# Mutational analysis of a minibinder against a CheW-like protein

The target is a bacterial CheW-like domain-containing protein.

Target sequence: MSEHLENQNGQEAAMQEEPSSAERCLTFESGGLLLFLSTKYVTEIINGHSITHLPLVPPFVKGIINLRGQILPVVDIRVCMDKPEAEYTNKTCIVVLNVDNIPLGIVVDSVRQVMDINLDYVRPIPLKRQQKLLDGMITAEDGSVLMSFDCASLASCRY

Starting binder sequence: MSEEELRELDRRAEEAAHRLIEITIIFRKFGGGEGFTRGAKSMRRNRPAIVRAFMPDIKVILLNN

Predicted complex (target, then binder):
């Protein structure tokens, strides 16, 4: 007759459980920078959609797209960051965002991956590296620097 | 196209034009250069004319859906 061993429950809770600050984020490339933003703002990612140019818009407004009957403005954030525009390639995507009920598309050079980012380790951008539309940075384990796209300020600026 | 459909097309196009203006103003304020405030104020002042300029192209896009 074999004996059953009782499993002991985990270690004694002598230390406080630290809260997770991990946020599921989309990482992407734009203007020579590696960027991220929370997937909670992401509606979808489009490859190969043609953008219809409109008159009387500044250069950073690339135009509009018709996404299943919804007209979305499309912005090239490279121009907003004073970065050169690159030719569109087969990696060029439109990331469709919904920020506080404001639907818009941003043109990006490529989409990388969805990953968890610990927001506790996001630091302010040093003054000499300041970029419009960006509000933080973090160094990934591979040594690459990811910069946070400031979705929250977009929502607050509409008024 | 019926008269109702044309009115709905105009409504949808006008809504989209206003949304485009709002996004443009947001990005001018947030990501623009030294002239961003002047550009945003000009767009607000000229909104009716800008909407009229957008309407034909937006309507074409809506019809080609």
């Amino acid at each position: 007759m074999s004996e059953h061993l009782e499993n002991q429950n985990g270690q004694e809770a002598a230390m406080q459980e630290e809260p997770s600050s991990a946020e599921r984020c989309l990482t992407f490339e734009s203007g020579g920078l590696l960027l991220f933003l929370s997937t909670k703002y992401v509606t979808e990612i489009i490859n190969g959609h043609s953008i219809t140019h409109l008159p009387l818009v500044p250069p950073f407004v690339k135009g509009i797209i018709n996404l299943r009957g919804q007209i979305l403005p499309v912005v090239d954030i490279r121009v907003c960051m004073d970065k050169p525009e690159a030719e569109y390639t087969n990696k060029t995507c439109i990331v469709v965002l919904n920020v506080d009920n404001i639907p818009l598309g941003i043109v990006v050079d490529s989409v990388r991956q969805v990953m968890d980012i610990n927001l506790d380790y996001v630091r302010p951008i040093p003054l000499k590296r300041q970029q419009k539309l960006l509000d933080g940075m973090i160094t990934a384990e591979d040594g690459s620097v990811l910069m946070s796209f400031d979705c929250a300020s977009l929502a607050s600026c509409r008024y | 196209m019926s008269e109702e459909e044309l009115r709905e097309l105009d409504r949808r196009a006008e809504e989209a034009a206003h949304r485009l203006i709002e996004i443009t103003i947001i990005f001018r304020k947030f990501g623009g250069g030294e002239g961003f405030t002047r550009g945003a104020k000009s767009m607000r002042r000229n909104r009716p004319a800008i909407v009229r300029a957008f309407m034909p192209d937006i309507k074409v896009i809506l019809l080609n859906n």

All structures and binding outcomes described here come from computation, and none has been measured.

## 1. L20I

Leu20, in the binder's first helix, rests against target Ile64 and Pro73. Replacing it with isoleucine is predicted to stabilize the complex greatly relative to the starting design, which is the first parent.

Ile20 keeps both partners and adds target Leu54, while binder Phe54 and Ile61 gain target Pro55 and Ile65, respectively. Because leucine and isoleucine are isomers, the benefit probably comes from a better-fitting shape. L20I is carried forward.

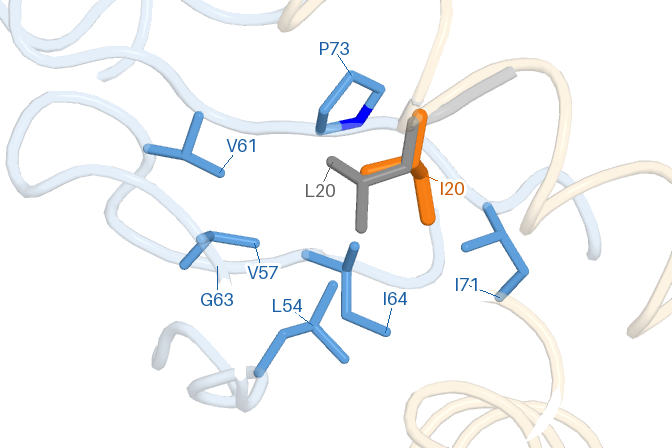
L20I near target Leu54, Ile64 and Pro73, with the old side chain in gray, the new one in orange and target residues in blue. Each close-up shows one of several predicted models, with close polar atoms joined by dashes; the description keeps to bonds found in a majority of the models.

## 2. E22H

Binder Glu22 lies in the first helix and has no persistent contact with the target. The histidine mutant scores far below the parent and is dropped.

It cannot be placed reliably on the target, so contacts do not explain the loss. A negative charge may be useful here, perhaps because target Arg158 is nearby.

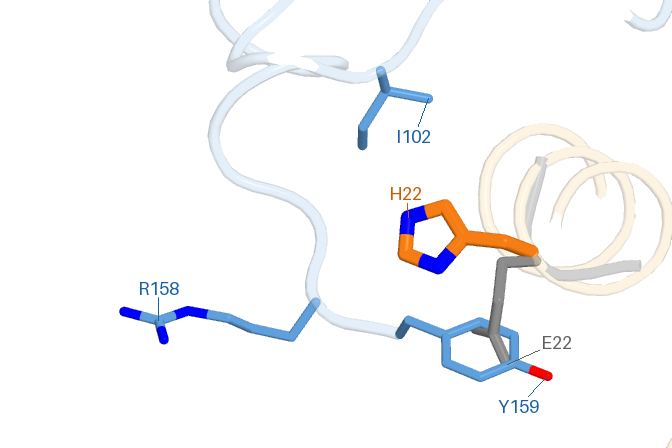
E22H with target Ile102, Arg158 and Tyr159.

## 3. R19I and N65L

Arg19 in the binder's first helix grazes target Ile71, and the binder's terminal Asn65 grazes target Asn66. Together, the mutations are predicted to destabilize the complex severely, and the parent is retained.

Ile19 meets target Pro73, Leu65 finds no lasting partner, and binder Ile61 loses target Ile65. These peripheral positions may prefer polar side chains, although either mutation could be responsible.

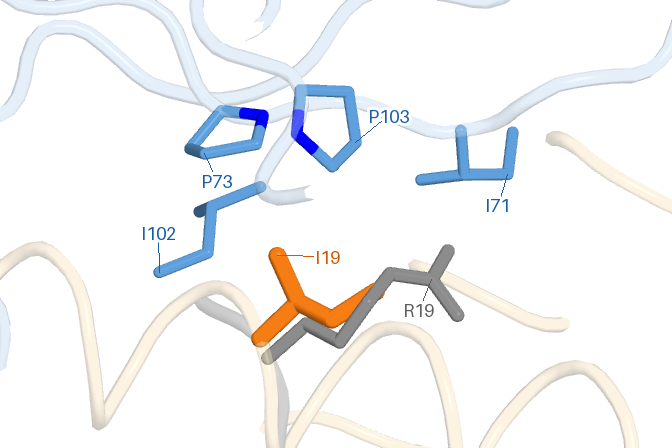
R19I with target Ile71, Pro73, Ile102 and Pro103.

## 4. F30I, L62R and N65M

In the parent, first-helix Phe30 lies against target Leu133, Ser153 and Cys157, second-helix Leu62 touches target Ile71, and Asn65 brushes target Asn66. The mutant scores far below the parent and is set aside.

No dependable bound arrangement emerges. Placing a charged arginine beside nonpolar target Ile71 is one plausible cost, but the mutations cannot be separated.

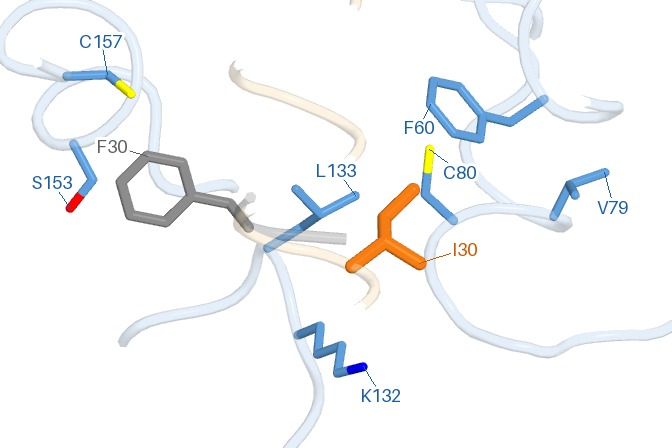
F30I, overlaid on the parent's pose, near target Leu133, Ser153 and Cys157.

## 5. I25T, F30H and L62Y

Ile25 in the binder's first helix has no regular target partner. Binder Phe30 contacts target Leu133, Ser153 and Cys157, and binder Leu62 contacts target Ile71. A large destabilization is predicted for this combination, so the parent stands.

The mutant's placement is too uncertain to assign contacts. Making positions 25 and 30 more polar at once may weaken the helix or its nonpolar binding surface.

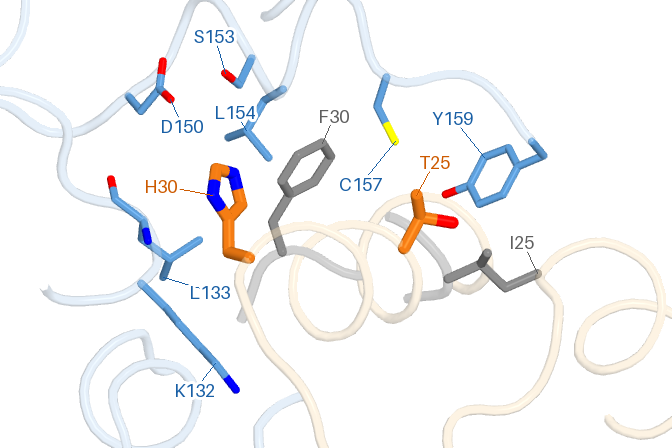
F30H and I25T, overlaid on the parent's pose, with target Leu133, Ser153, Cys157 and Tyr159.

## 6. G31L

Gly31, at the end of the binder's first helix, only skims target Cys80, Lys132 and Leu133. The leucine mutant scores above the parent.

Leu31 settles against target Phe60, Cys80 and Leu133, probably filling hydrophobic space that glycine leaves empty. Nearby contacts rearrange, with binder Phe30 trading target Cys157 for Phe149 and binder Thr24 losing target Phe60 and Val61. G31L is kept.

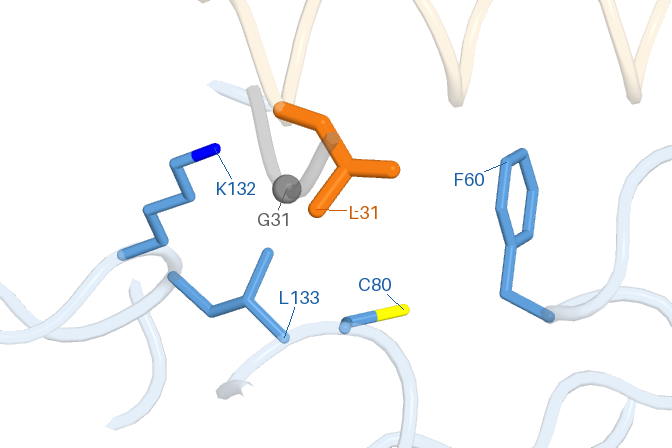
G31L with target Phe60, Cys80, Lys132 and Leu133.

## 7. I61V

Ile61, in the binder's second helix, touches target Thr52, Ile64, Ile65, Asn66 and Ile71, and its backbone hydrogen-bonds to that asparagine. Valine scores about level with the parent and is not adopted.

Val61 loses target Ile65 but preserves the other partners and the hydrogen bond. A smaller β-branched side chain appears sufficient.

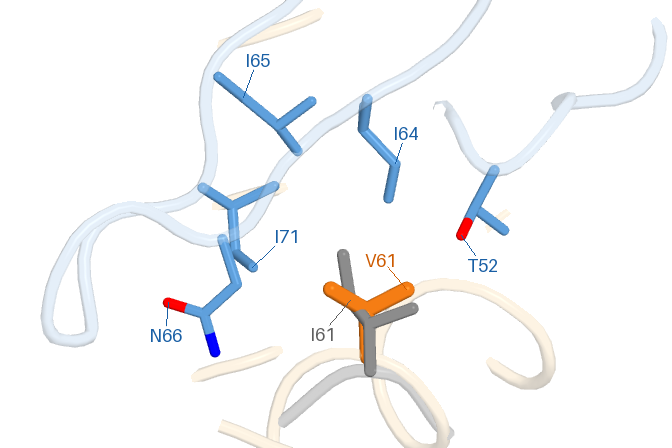
I61V with target Thr52, Ile64, Ile65, Asn66 and Ile71.

## 8. I25L, F30I and D57V

Binder Ile25 still lacks a stable partner, while binder Phe30 now touches target Leu133, Phe149, Asp150, Ser153 and Leu154. Asp57 in the binder's second helix sits against target Leu54. The mutations are predicted to stabilize the complex, and all three enter the parent.

Leu25 reaches target Tyr159, Ile30 contacts target Ser153, Leu154 and Cys157, and Val57 stays on target Leu54. Binder Thr24 also regains target Phe60 and Val61. Valine plausibly suits a leucine neighbor better than a carboxylate does, though no mutation can be credited alone. F30I also occurs in mutant 4, so the loss there probably reflects its companions or the different parent.

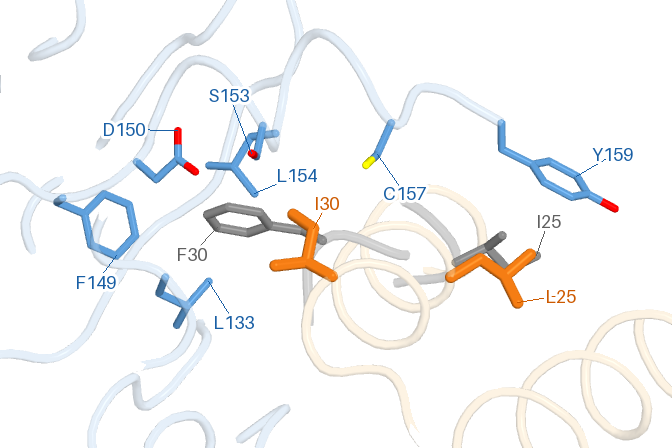
F30I and I25L with target Leu133, Ser153, Leu154, Cys157 and Tyr159.

## 9. F27W, R28M and A53F

Phe27 in the binder's first helix occupies a pocket formed by target Phe60, Val75, Cys80, Leu104, Leu133 and Leu154. Binder Arg28 lies along target Pro58 and Phe60, and Ala53 in the second helix touches target Leu56. Predicted stability is essentially unchanged in the mutant, and the parent is retained.

Trp27 exchanges target Cys80 for Ile77, whereas Met28 and Phe53 keep their predecessors' partners. The pocket seems to accommodate a larger ring, with no net benefit in this combination.

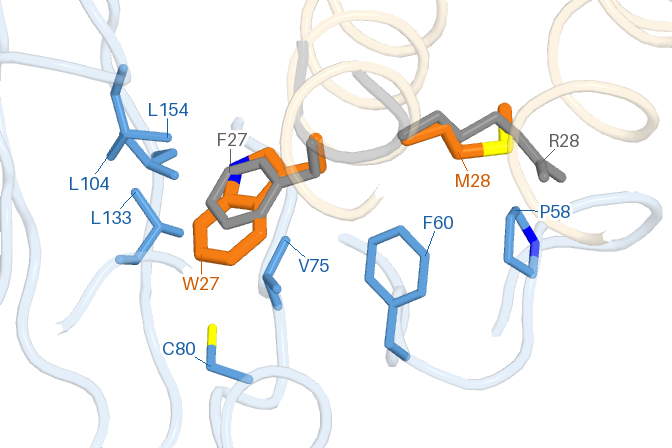
F27W and R28M with target Pro58, Phe60, Val75, Cys80 and Leu104.

## 10. E22D and F36H

In the current parent, Glu22 touches target Tyr159, and second-helix Phe36 makes no sustained target contact. The double mutant scores above the parent and replaces it.

Asp22 has no consistent partner, His36 meets target Phe60, and binder Leu25 loses target Tyr159. The new histidine contact may contribute, but it is not tested alone. Unlike E22H, E22D preserves the negative charge, which fits a preference for an acidic residue there.

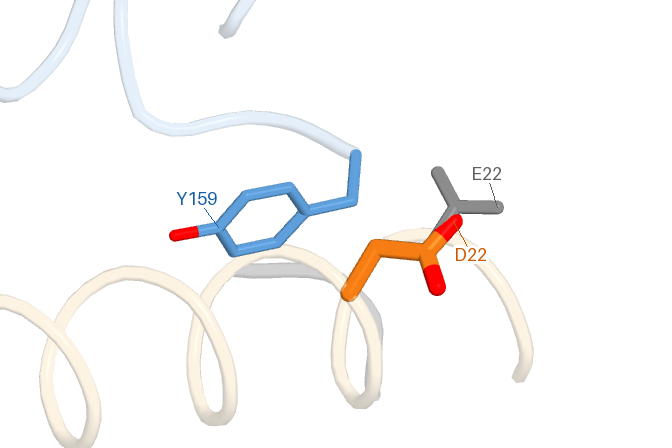
E22D with target Tyr159.

## 11. I30Y, L31Q and F54W

Binder Ile30 contacts target Ser153, Leu154 and Cys157, and binder Leu31 contacts target Phe60, Cys80, Lys132 and Leu133. Phe54 in the binder's second helix covers target Leu54, Pro55 and Val57. These mutations are predicted to destabilize the complex and are discarded.

Tyr30 forms a hydrogen bond to target Asp150, and Trp54 forms one to the backbone of target Pro55. However, position 30 trades target Leu154 for Leu133, Gln31 loses target Leu133, and binder Ile20 loses target Leu54. Binder Ile50 and Ala53 also leave target Leu56. The added hydrogen bonds apparently fail to offset poorer nonpolar packing.

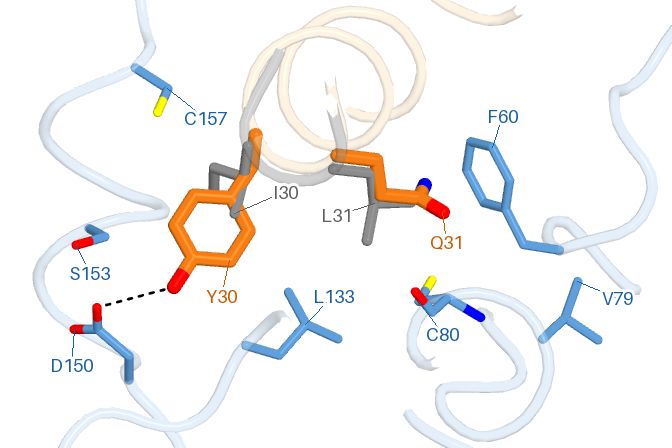
I30Y and L31Q with target Phe60, Cys80, Leu133 and Asp150.

## 12. R12H, R28F and V57F

Arg12 in the binder's first helix hydrogen-bonds to the backbone of target Gly69. Binder Arg28 touches target Pro58 and Phe60, and binder Val57 touches target Leu54. The mutant scores about the same as the parent, which stays in place.

His12 maintains the hydrogen bond, Phe28 keeps the same partners, and Phe57 adds target Pro55. Binder His36 and Ala53 lose their target contacts, which may cancel any gain from the larger aromatic surface.

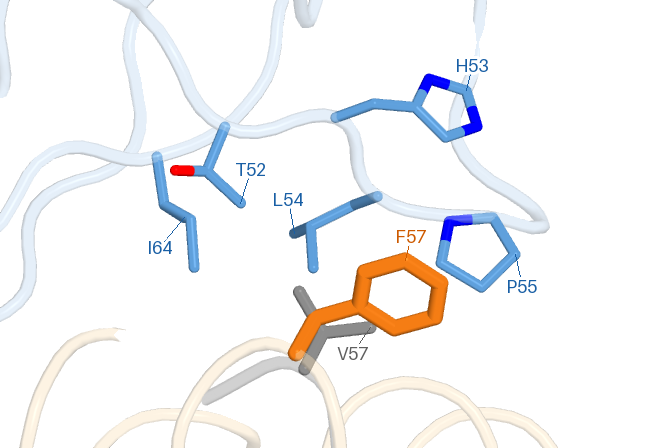
V57F with target Thr52, Leu54, Pro55 and Ile64.

## 13. L6E and L62Y

Leu6, early in the binder's first helix, does not engage the target steadily, while binder Leu62 leans on target Ile71. The pair of mutations leaves predicted stability about where it was and is not kept.

Glu6 remains unengaged and Tyr62 retains target Ile71. Binder Arg19 gains a hydrogen bond to that residue's backbone as binder Ile61 loses its bond to target Asn66, possibly an even exchange. Tolerance of L62Y here suggests that it is not the main liability in mutant 5.

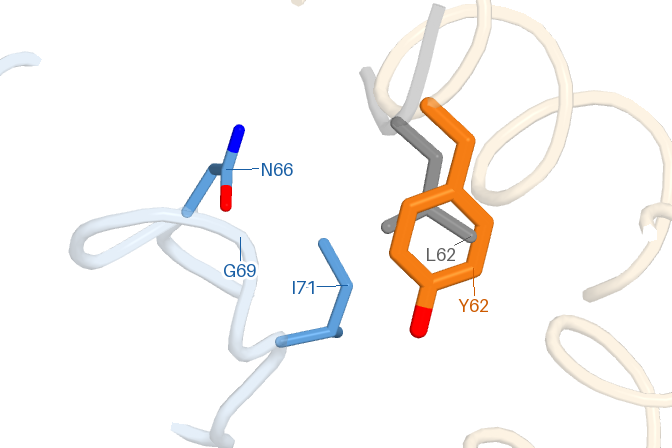
L62Y with target Asn66, Gly69 and Ile71.

## 14. R28H

Binder Arg28, which flanks target Pro58 and Phe60, is now mutated alone. Histidine scores on a par with the parent, and arginine is retained.

His28 touches the same residues, and binder Ile58 picks up target Ile71. This target loop appears not to require a positive charge at binder position 28.

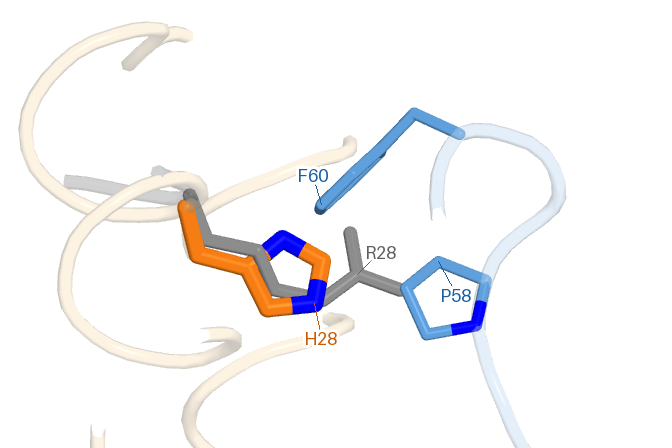
R28H with target Pro58 and Phe60.

## 15. A53I

Binder Ala53 presents its methyl group to target Leu56. Isoleucine is predicted neither to stabilize nor to destabilize the complex appreciably, so the parent is unchanged.

Ile53 spans target Pro55 and Leu56, but binder Phe54 and Ile50 lose those respective contacts. The larger side chain seems merely to take over surface that its neighbors already covered.

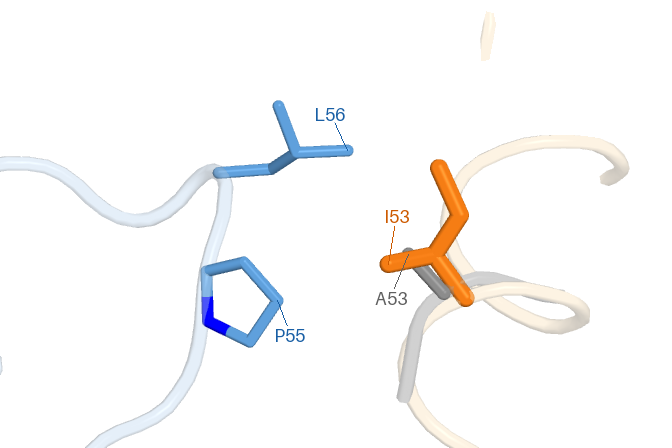
A53I with target Pro55 and Leu56.

## 16. I30T and N65H

Binder Ile30 sits against target Ser153, Leu154 and Cys157, and binder Asn65 against target Asn66. The mutant roughly matches the parent and is not carried forward.

Thr30 retains only target Leu154, and binder Ile61 loses target Ile64. His65 reaches target Asn66, Arg68 and Gly69, hydrogen-bonding to the glycine backbone. Gains at the terminus may balance these losses, or both mutations may matter little.

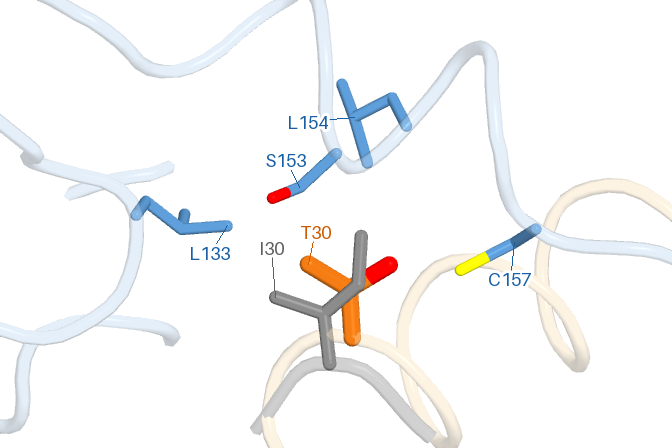
I30T with target Leu133, Ser153, Leu154 and Cys157.

## 17. R28A and I30L

The parent's Arg28 borders target Pro58 and Phe60, and its Ile30 borders target Ser153, Leu154 and Cys157. With both mutated, the design scores close to the parent and does not replace it.

Ala28 makes only glancing contact with target Phe60, while Leu30 keeps the isoleucine's partners and adds target Leu133. The backbone of binder Leu31 also gains a hydrogen bond to target Lys132. Either the long side chain at position 28 contributes little, or these gains compensate for its removal.

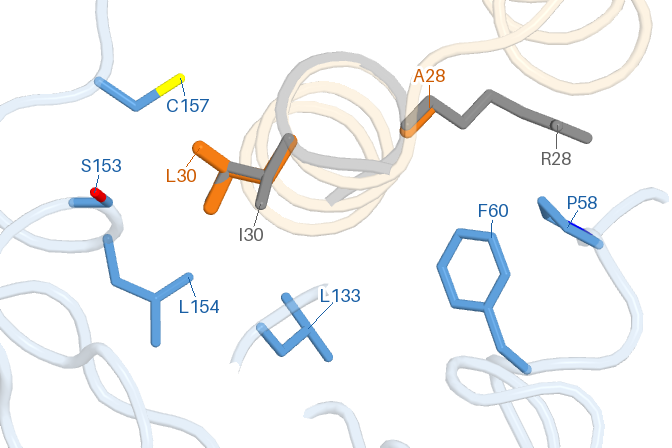
I30L and R28A with target Pro58, Phe60, Leu133 and Leu154.

## Final design and target preferences

Mutant 10 is the best design in the series and scores far above the start, with a confidently predicted interface. It carries L20I, E22D, I25L, F30I, G31L, F36H and D57V.

Final binder sequence: MSEEELRELDRRAEEAAHRIIDITLIFRKILGGEGHTRGAKSMRRNRPAIVRAFMPVIKVILLNN

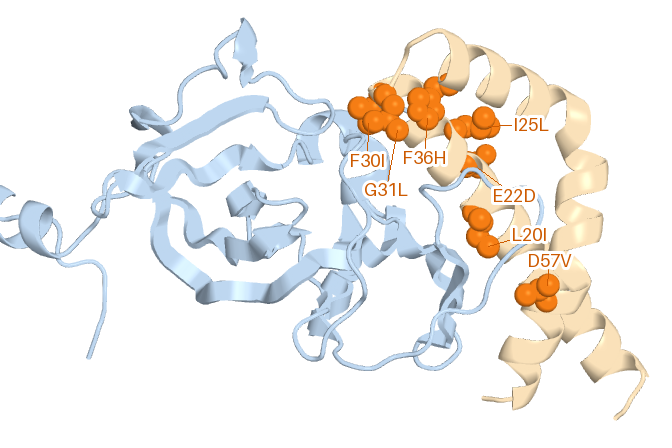
The final complex, with the target in pale blue, the binder in pale orange and side chains that differ from the start as orange spheres.

The predictions favor a closely fitted hydrophobic face across both binder helices. The clearest evidence, from single mutations, supports β-branched Ile20 against target Leu54, Ile64 and Pro73, and Leu31 against target Phe60, Cys80 and Leu133. Between them, binder Ile23, Thr24 and Ile26 extend the surface, and an aromatic residue at position 27 fills the pocket around target Val75 and Leu104. Isoleucine or leucine suits position 30, beside target Leu154.

On the second helix, the favored design places Phe54 and Val57 against the target loop around Leu54, His36 against target Phe60, and isoleucine or valine at position 61 against target Ile64 and Ile71. Hydrogen bonds link binder position 12 to target Gly69 and the backbone of position 61 to target Asn66. Binder positions 28 and 53 tolerate varied side chains without evident gain.

The predictions also favor keeping binder position 22 acidic and avoiding histidine there. With less certainty, because the mutations occur in groups, they argue against histidine or tyrosine at 30, glutamine at 31, arginine at 62, and nonpolar replacements at 19 or 65. Extra bulk or hydrogen bonds are not expected to help when they cost existing hydrophobic contacts.